The target was a TetR/AcrR family transcriptional regulator C-terminal domain-containing protein from Rhizobium radiobacter.

Target sequence: MRKGLEETLTDFATRLLNIFMSRSMIGVYRVVVSEASRLPDLSANFYRNGPDRGADWVADILKEAQGRGEIHVDDPKSAAQQFIGILRGNLYMEIVLGLRKPLDPEEIARAAVSAVDLFLNGVKARI

Starting minibinder: MDFDEEFEEKAKELVKKAKKINGRLGRKIEQLFLNLWEFYEEDGDGEFSSDFLEDMVKSIEKFLEKN

Folding the sequences together gives this model.
């Protein structure tokens, strides 16, 4: 049986959060940010091959789900970027600044489920 | 020469070139390569992480060739 949209986004969110929470990738990100003005090709390549590639992958998932009639999005790439923005939240900034520890696996699982639910359903009360 | 040895040799070369420009740049590029290598190892030496690492190394190499 093929995975549904919710499961597919949750698996992606979990994988992406694991990358965000890795000490090594936090270290890469800190250097890229600190050197962005001196090494613009470095920051451009980091963005293209990391975050932007991730957003393209989510956009393709959303396009396919829209083609099946499961959702409607006017701009799949923008929606994908918003989804990844929900995952990143203020939490990632706090971690990169050294103000808190990265999430553990159980926290990642809950964050992934929560982000997918917010993205697909919003905060309106369901009847 | 395998990928691990090739990366280590290129990384040492590029860090040395960066330090000649200035010490702070050299230390930042060294930090970057150490973190990229650790990420590559964490990913289980996968095709994505190796491509990502190679692209980042090429970006540094191109920058240092201009300067």
């Amino acid at each position: 049986m093929r995975k549904g949209l919710e499961e597919t986004l949750t698996d992606f969110a979990t994988r992406l959060l694991n990358i965000f929470m890795s000490r090594s990738m936090i270290g890469v990100y800190r250097v890229v940010v600190s050197e962005a003005s001196r090494l613009p090709d470095l920051s451009a390549n980091f963005y293209r091959n990391g975050p932007d590639r991730g957003a393209d992958w989510v956009a393709d998932i959303l396009k396919e789900a829209q083609g099946r009639g499961e959702i409607h999005v006017d701009d799949p790439k923008s929606a994908a970027q918003q989804f990844i923005g929900i995952l990143r939240g203020n939490l990632y900034m706090e971690i990169v600044l050294g103000l808190r520890k990265p999430l553990d696996p159980e926290e990642i699982a809950r964050a992934a489920v929560s982000a997918v639910d917010l993205f697909l359903n919003g905060v309106k009360a369901r009847i | 020469m395998d990928f691990d040895e090739e990366f280590e040799e290129k990384a040492k070369e590029l860090v040395k070139k960066a330090k000649k420009i200035n010490g702070r740049l050299g230390r930042k590029i060294e930090q970057l390569f150490l973190n990229l290598w650790e990420f590559y190892e964490e990913d289980g030496d996968g095709e994505f992480s190796s491509d990502f690492l190679e692209d980042m190394v090429k970006s540094i190499e191109k920058f240092l060739e201009k300067n």

Nothing here was measured; every structure and every effect on binding is a prediction.

With S59K/I60M engineered into the starting binder, which served as the first reference, the target was predicted to find it a much looser partner. On binder helix 3, Ser59 had hydrogen-bonded to target Asn45 and, together with Ile60, rested against target Leu42. The new lysine touched Asn45 without that bond and left Leu42, which the methionine only grazed. The longer side chains apparently fitted this patch poorly.

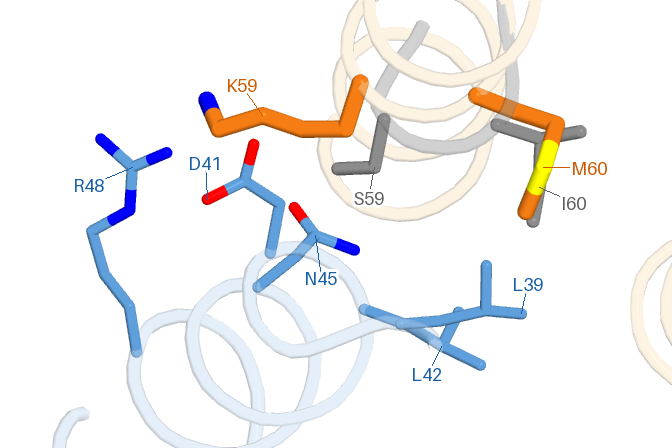
S59K/I60M near target Leu42 and Asn45, with old side chains in gray, new ones in orange and target residues in blue. Dashes in these pictures mark polar contacts in a single prediction; the text counts only contacts that most of the models share.

Given N22D/L34E, the binder was expected to bind the target better. Its loop residue Asn22 had made no lasting contact, whereas Asp22 formed a salt bridge with target Arg38, and binder Leu25 settled against the same arginine. Position 34, on binder helix 2, stayed out of the interface. The new charge pair was the likelier cause, although neither change was tested alone. Both were carried forward in the new reference.

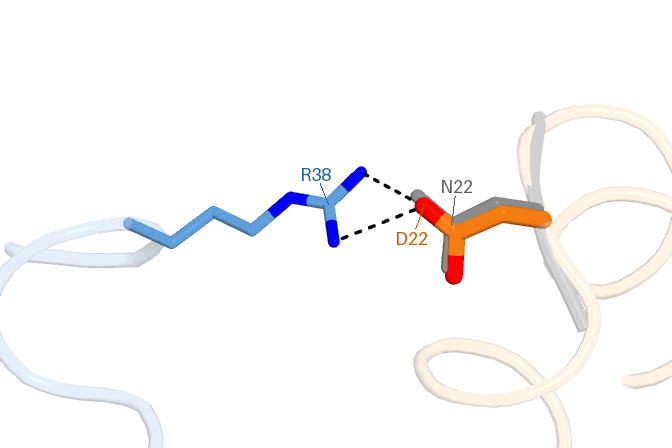
N22D in the binder loop, with target Arg38.

The predicted effect of L36F/F39M on target engagement was a large reduction relative to the reference. Both sites lay on binder helix 2, where position 36 touched target Val28 before and after. Binder Phe39 had covered target Ile19 and Met25, while the methionine met target Ser24, Met25 and Val28 but missed Ile19. Binder Glu42 also lost its hydrogen bond to target Ser24, and new polar contacts elsewhere did not compensate. Moving the aromatic bulk one turn along the helix may have spoiled the fit.

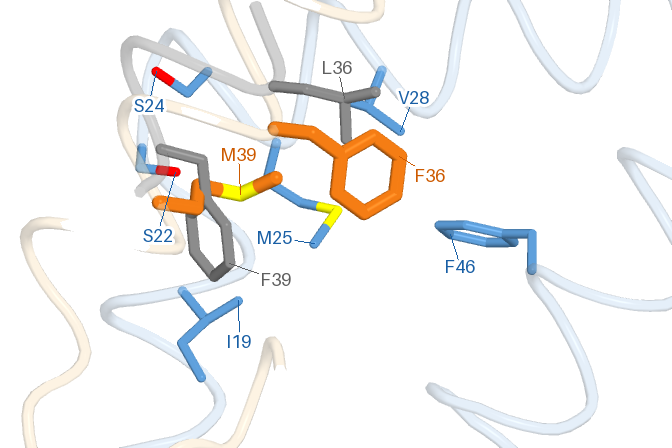
L36F/F39M, with target residues including Ile19, Ser24, Met25 and Val28.

When D22S/L25K was tried, modelled binding dropped sharply. Serine in the binder loop gave up the salt bridge to target Arg38, and lysine on helix 2 gave up the leucine's packing against it. Farther away, binder Glu38 lost its salt bridge to target Arg23. Removing a negative charge while adding a positive one plausibly made this end of the binder a poor neighbor for an arginine.

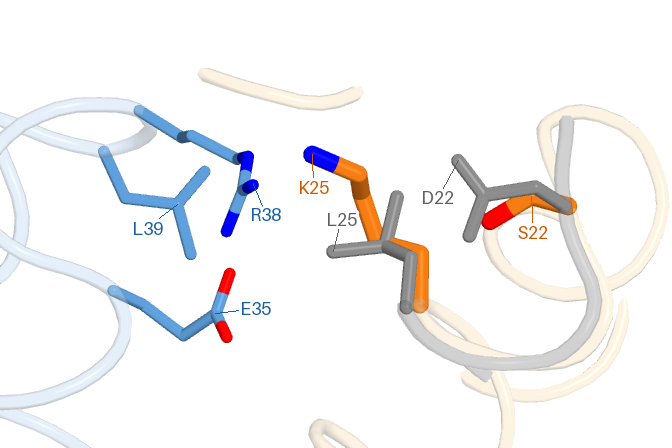
D22S/L25K, with target Glu35, Arg38 and Leu39.

The mutant R24Q/K28L was classed by prediction as strongly affinity-reducing. In the reference, both basic residues on binder helix 2 had engaged target Glu35, Arg24 through a salt bridge and Lys28 through packing. The leucine kept that packing, but the glutamine found no stable partner. The acidic target residue seemed to favor positive charge nearby, which this mutant removed at both positions.

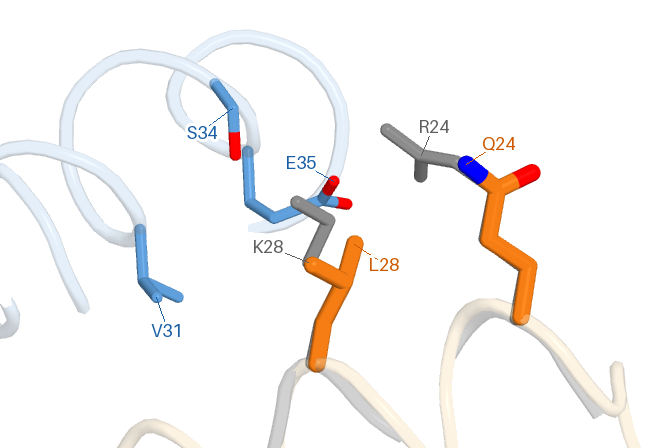
R24Q/K28L near target Val31, Ser34 and Glu35.

Once L25A/F63R was made, computed recognition of the target deteriorated greatly. Alanine at binder position 25 no longer reached target Arg38. On helix 3, the new Arg63 kept the phenylalanine's contact with target Leu39 and added a hydrogen bond to the backbone of target Arg38, while binder Ser59 slipped off target Leu42. The extra bond apparently could not pay for the lost packing, or perhaps for placing another positive charge near Arg38.

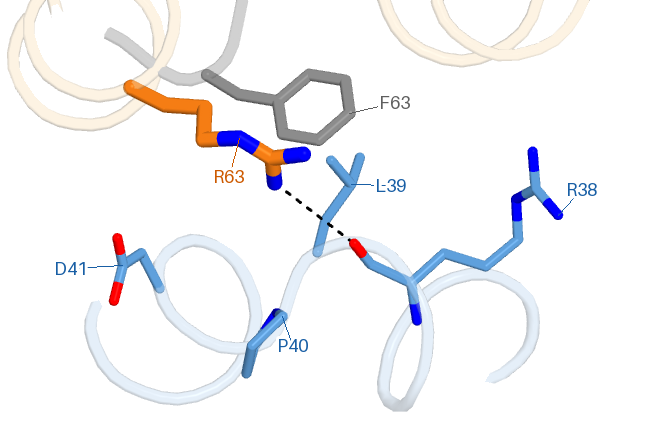
F63R beside the target stretch from Arg38 to Asp41.

With L32E/F48Y built in, the binder was predicted to be a far looser partner. Its Leu32, on helix 2, had sat among target Val28, Val31 and Leu42, and its Phe48, on helix 3, had leaned on target Arg53. The mutant docked differently, with the glutamate against target Gly27 and the tyrosine making no consistent contact. Burying a carboxylate among aliphatic side chains is costly, which made L32E the natural suspect, though the tyrosine could have contributed.

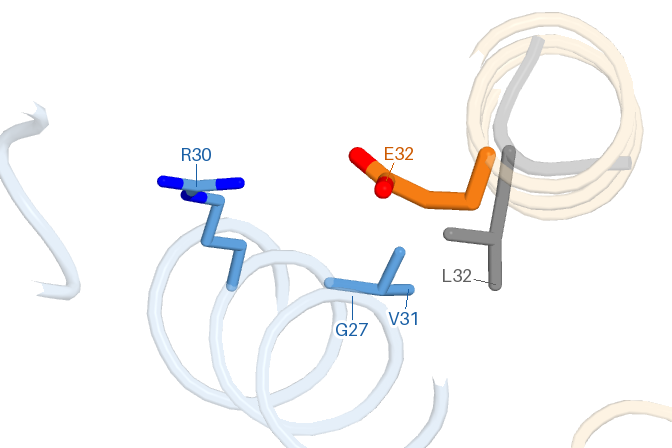
L32E with target Gly27, Arg30 and Val31, the old binder superimposed on the new pose.

Given E42Q/M56W, the binder was expected to bind worse. Its Glu42, on helix 2, had hydrogen-bonded to target Ser24, which the glutamine hardly reached. On helix 3, Trp56 kept the methionine's contacts with target Leu42 and Phe46 and added target Val28 and Val32. However, binder Phe52 came away from target Met25 and Phe46, and binder Phe48 traded target Arg53 for Ile19. The large indole may have won its contacts at its neighbors' expense.

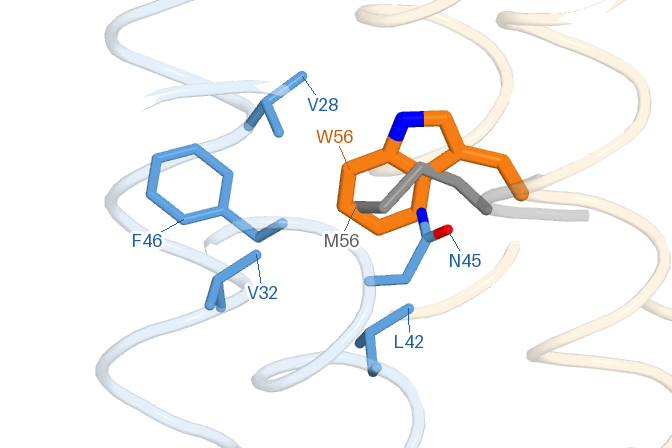
M56W among target Val28, Val32, Leu42, Asn45 and Phe46.

For L32I/I60Y, predicted target engagement fell far below that of the reference. Binder Leu32 and Ile60 had converged on target Leu42 from separate helices. The mutant could not be placed reliably on the target, so there were no new contacts to interpret. A poor fit of the beta-branched isoleucine or the bulky tyrosine remained only a guess.

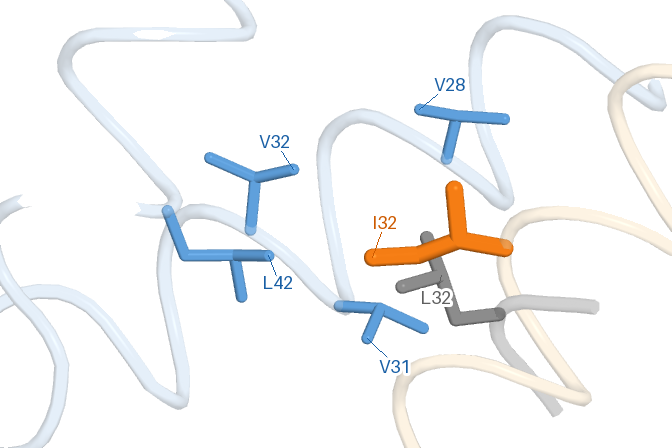
L32I, with target Val28, Val31, Val32 and Leu42.

F48W/M56I was tried next, and modelled binding held about steady. Binder Trp48 kept the contact with target Arg53, reached target Ile19 and Trp57, and hydrogen-bonded to the backbone of target Asn49. Binder Ile56 met target Leu42 and Phe46 as the methionine had, though binder Ser59 lost touch with Leu42. Both sites seemed to tolerate a similar kind of side chain, but the added contacts brought no clear gain and the changes were not kept.

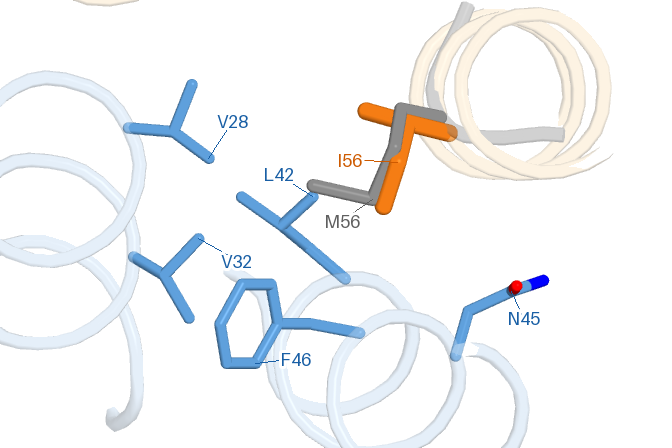
M56I, with target residues including Leu42, Asn45 and Phe46.

The mutant L36E/E38K came out as affinity-reducing in the prediction. On binder helix 2, Leu36 had touched target Val28, while Glu38 had paired with target Arg23 and rested on target Ser24. The binder shifted to another pose, in which its Glu36 took over the salt bridge to Arg23 and its Lys38 had no steady partner. A relocated charge pair was apparently no substitute for the original arrangement.

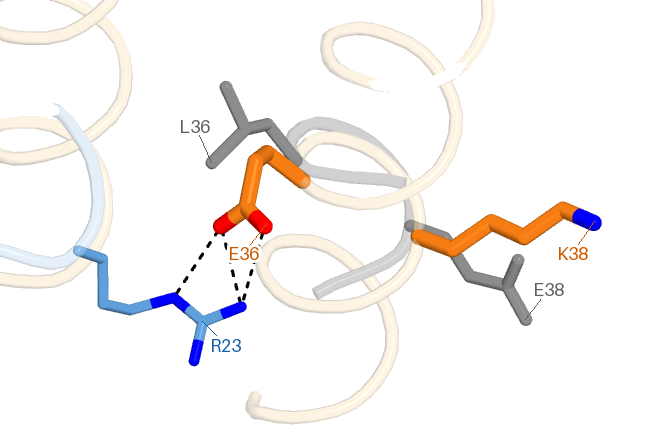
L36E/E38K with target Arg23, the old binder overlaid on the new pose.

After L25A/F52M was made, predicted recognition deteriorated. The alanine again lost contact with target Arg38. On binder helix 3, Phe52 had spanned target Met25, Phe46 and Asn49, but the methionine here reached only Asn49. Binder Ser59 let go of target Leu42 and Asn45, although binder Asp51 gained a salt bridge to target Arg53. Thinner packing probably explained the decline, but the blame could not be divided between the changes.

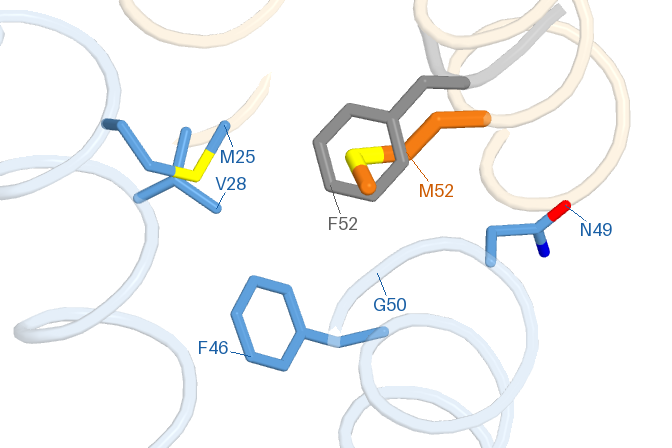
F52M near target Met25, Phe46 and Asn49.

With M56K/S59N introduced, the target was expected to find the binder a much looser partner. Binder Met56 had lain against target Leu42 and Phe46. The lysine kept Phe46 but left Leu42 and hydrogen-bonded to target Asn45, while binder Asn59 touched Leu42 and Asn45 without the serine's hydrogen bond. Binder Phe48 and Phe52 also lost their respective contacts with target Arg53 and Met25. A charge likely suited this hydrophobic spot badly, even with polar partners in reach.

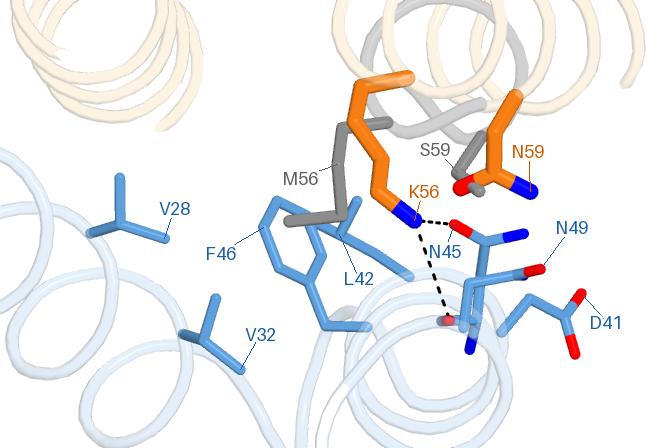
M56K/S59N, with target residues including Leu42, Asn45 and Phe46.

Given F52M/M56L, the binder was predicted to bind better. This time its Met52 retained the phenylalanine's contacts with target Met25, Phe46 and Asn49, and its Leu56 held target Leu42 and Phe46 while adding Asn45. Binder Phe48 gained contact with target Gly50, and binder Asp51 paired with target Arg53. Since F52M had packed less fully alongside L25A, its fit seemed to depend on context, perhaps on the leucine one turn away. This mutant became the reference, with N22D/L34E still in place.

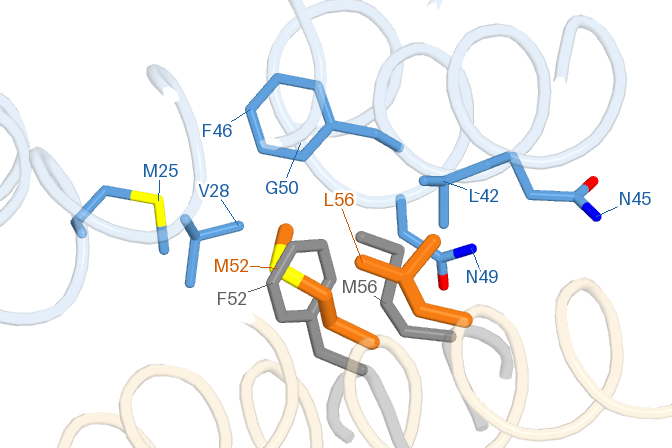
F52M/M56L among target Met25, Leu42, Asn45, Phe46 and Asn49.

The computed effect of I60V/F63Y was to leave engagement comparable to the new reference. On binder helix 3, the shorter Val60 only brushed target Leu39 and Leu42, where isoleucine had packed against Leu42. Binder Tyr63 stayed on Leu39 and added packing and a hydrogen bond with target Arg38. A small loss and a small gain may have cancelled, and neither change was carried forward.

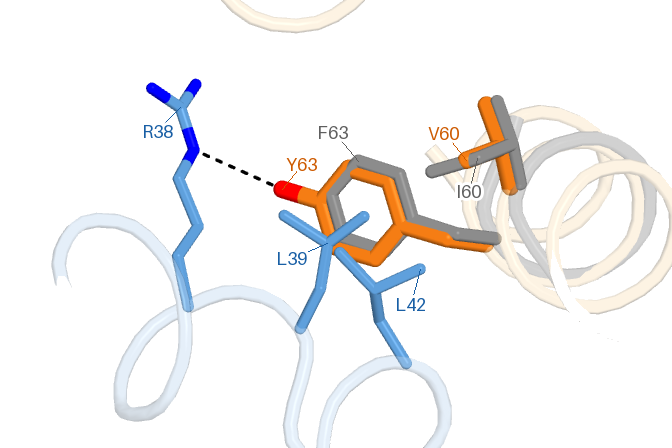
I60V/F63Y beside target Arg38, Leu39 and Leu42.

When E30K/F48P was tried, modelled binding fell steeply. Position 30 on binder helix 2 had no regular target contact in either form. Binder Phe48 had by now been touching target Ile19, Gly50 and Arg53, all of which the proline lost, and binder Met52 came off target Met25. Proline lacks both the aromatic surface and a backbone amide hydrogen, so it was the more plausible cause, through lost packing and possibly a disturbed helix 3.

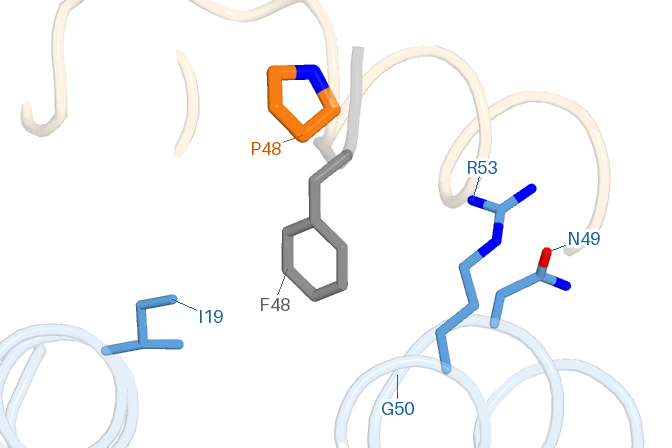
F48P, with target Ile19, Asn49, Gly50 and Arg53.

For L25K/K28E, the predicted classification was strongly affinity-reducing. Binder Lys25 lay against target Leu39 instead of Arg38, and binder Asp22 lost its salt bridge to that arginine. Binder Glu28 still touched target Glu35, but now set one negative charge beside another. Both changes matched the charge of a nearby target residue, so repulsion was a reasonable explanation.

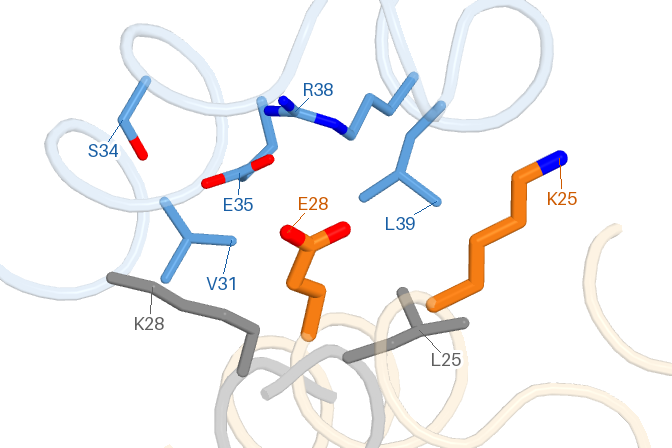
L25K/K28E near target Glu35, Arg38 and Leu39.

Once Q31D/S59M was made, computed recognition deteriorated severely. Position 31 on binder helix 2 only skimmed target Val31 before and after. Binder Met59 touched target Leu42 and Asn45 but lacked the serine's hydrogen bond, and binder Leu56 and Ile60 both lifted off Leu42. As with lysine and asparagine earlier, a larger residue at 59 had lost the bond to Asn45, suggesting a site suited to serine, although each test included a second change.

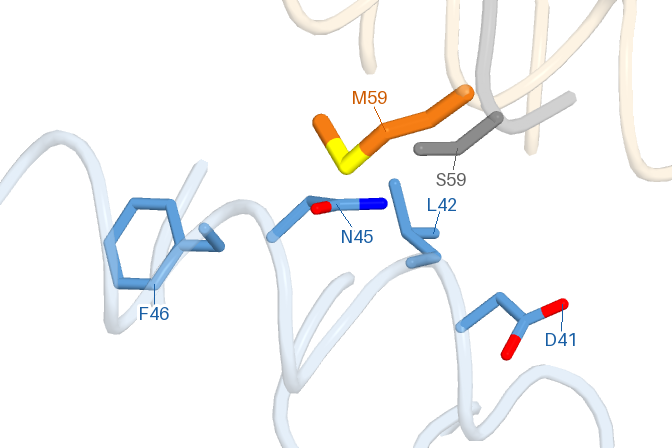
S59M, with target Asp41, Leu42, Asn45 and Phe46.

With L32F/F39K engineered in, the binder was predicted to be a far looser partner. Its Leu32 had fitted among target Val28, Val31 and Leu42, and its Phe39 had covered target Ile19 and Met25. No trustworthy bound arrangement emerged, so contacts could not settle the cause. Crowding at the first site and a charge on the nonpolar second site were both plausible.

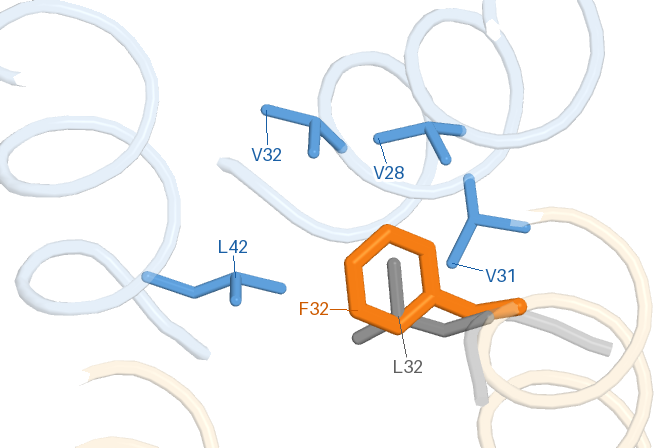
L32F with target Val28, Val31, Val32 and Leu42, the mutant superimposed on the earlier design's pose.

The best design overall carried N22D/L34E/F52M/M56L. It had a confidently modelled interface and was predicted to bind far better than the starting binder.

Final sequence: MDFDEEFEEKAKELVKKAKKIDGRLGRKIEQLFENLWEFYEEDGDGEFSSDMLEDLVKSIEKFLEKN

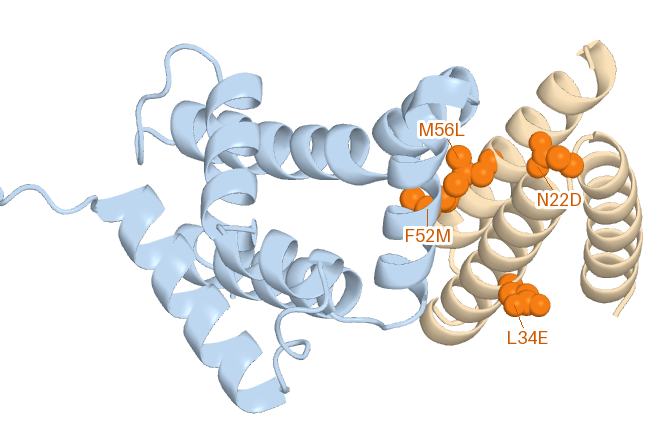
The whole final complex, with the target in pale blue, the binder in pale orange and side chains that differ from the start as orange spheres.

Taken together, the predictions favored a closely fitted hydrophobic center, with the caveat that changes came in pairs and single-residue preferences were inferred. On binder helix 2, that meant Leu32 against target Val28, Val31 and Leu42, Leu36 against target Val28, and Phe39 over target Ile19 and Met25. On helix 3, it meant an aromatic residue at 48 beside target Arg53, and medium-sized nonpolar residues at 52 and 56 over target Phe46, with methionine and leucine the best pair tried. Serine was favored at binder position 59 for its small size and hydrogen bond to target Asn45. An aliphatic residue at binder position 60 and an aromatic one at 63 suited target Leu42 and Leu39.

Around that center, the predictions favored complementary polar groups: binder Asp22, backed by Leu25, at target Arg38; binder Arg24 and Lys28 at target Glu35; binder Asp51 at target Arg53; and binder Glu42 at target Ser24. They disfavored mutants that put charges at binder positions 32, 36, 39 or 56, enlarged 59, replaced Leu25 with alanine or lysine, or placed proline at 48, tryptophan at 56 or an acid beside target Glu35. Extra contacts at one residue generally brought no predicted benefit when they cost its neighbors their packing.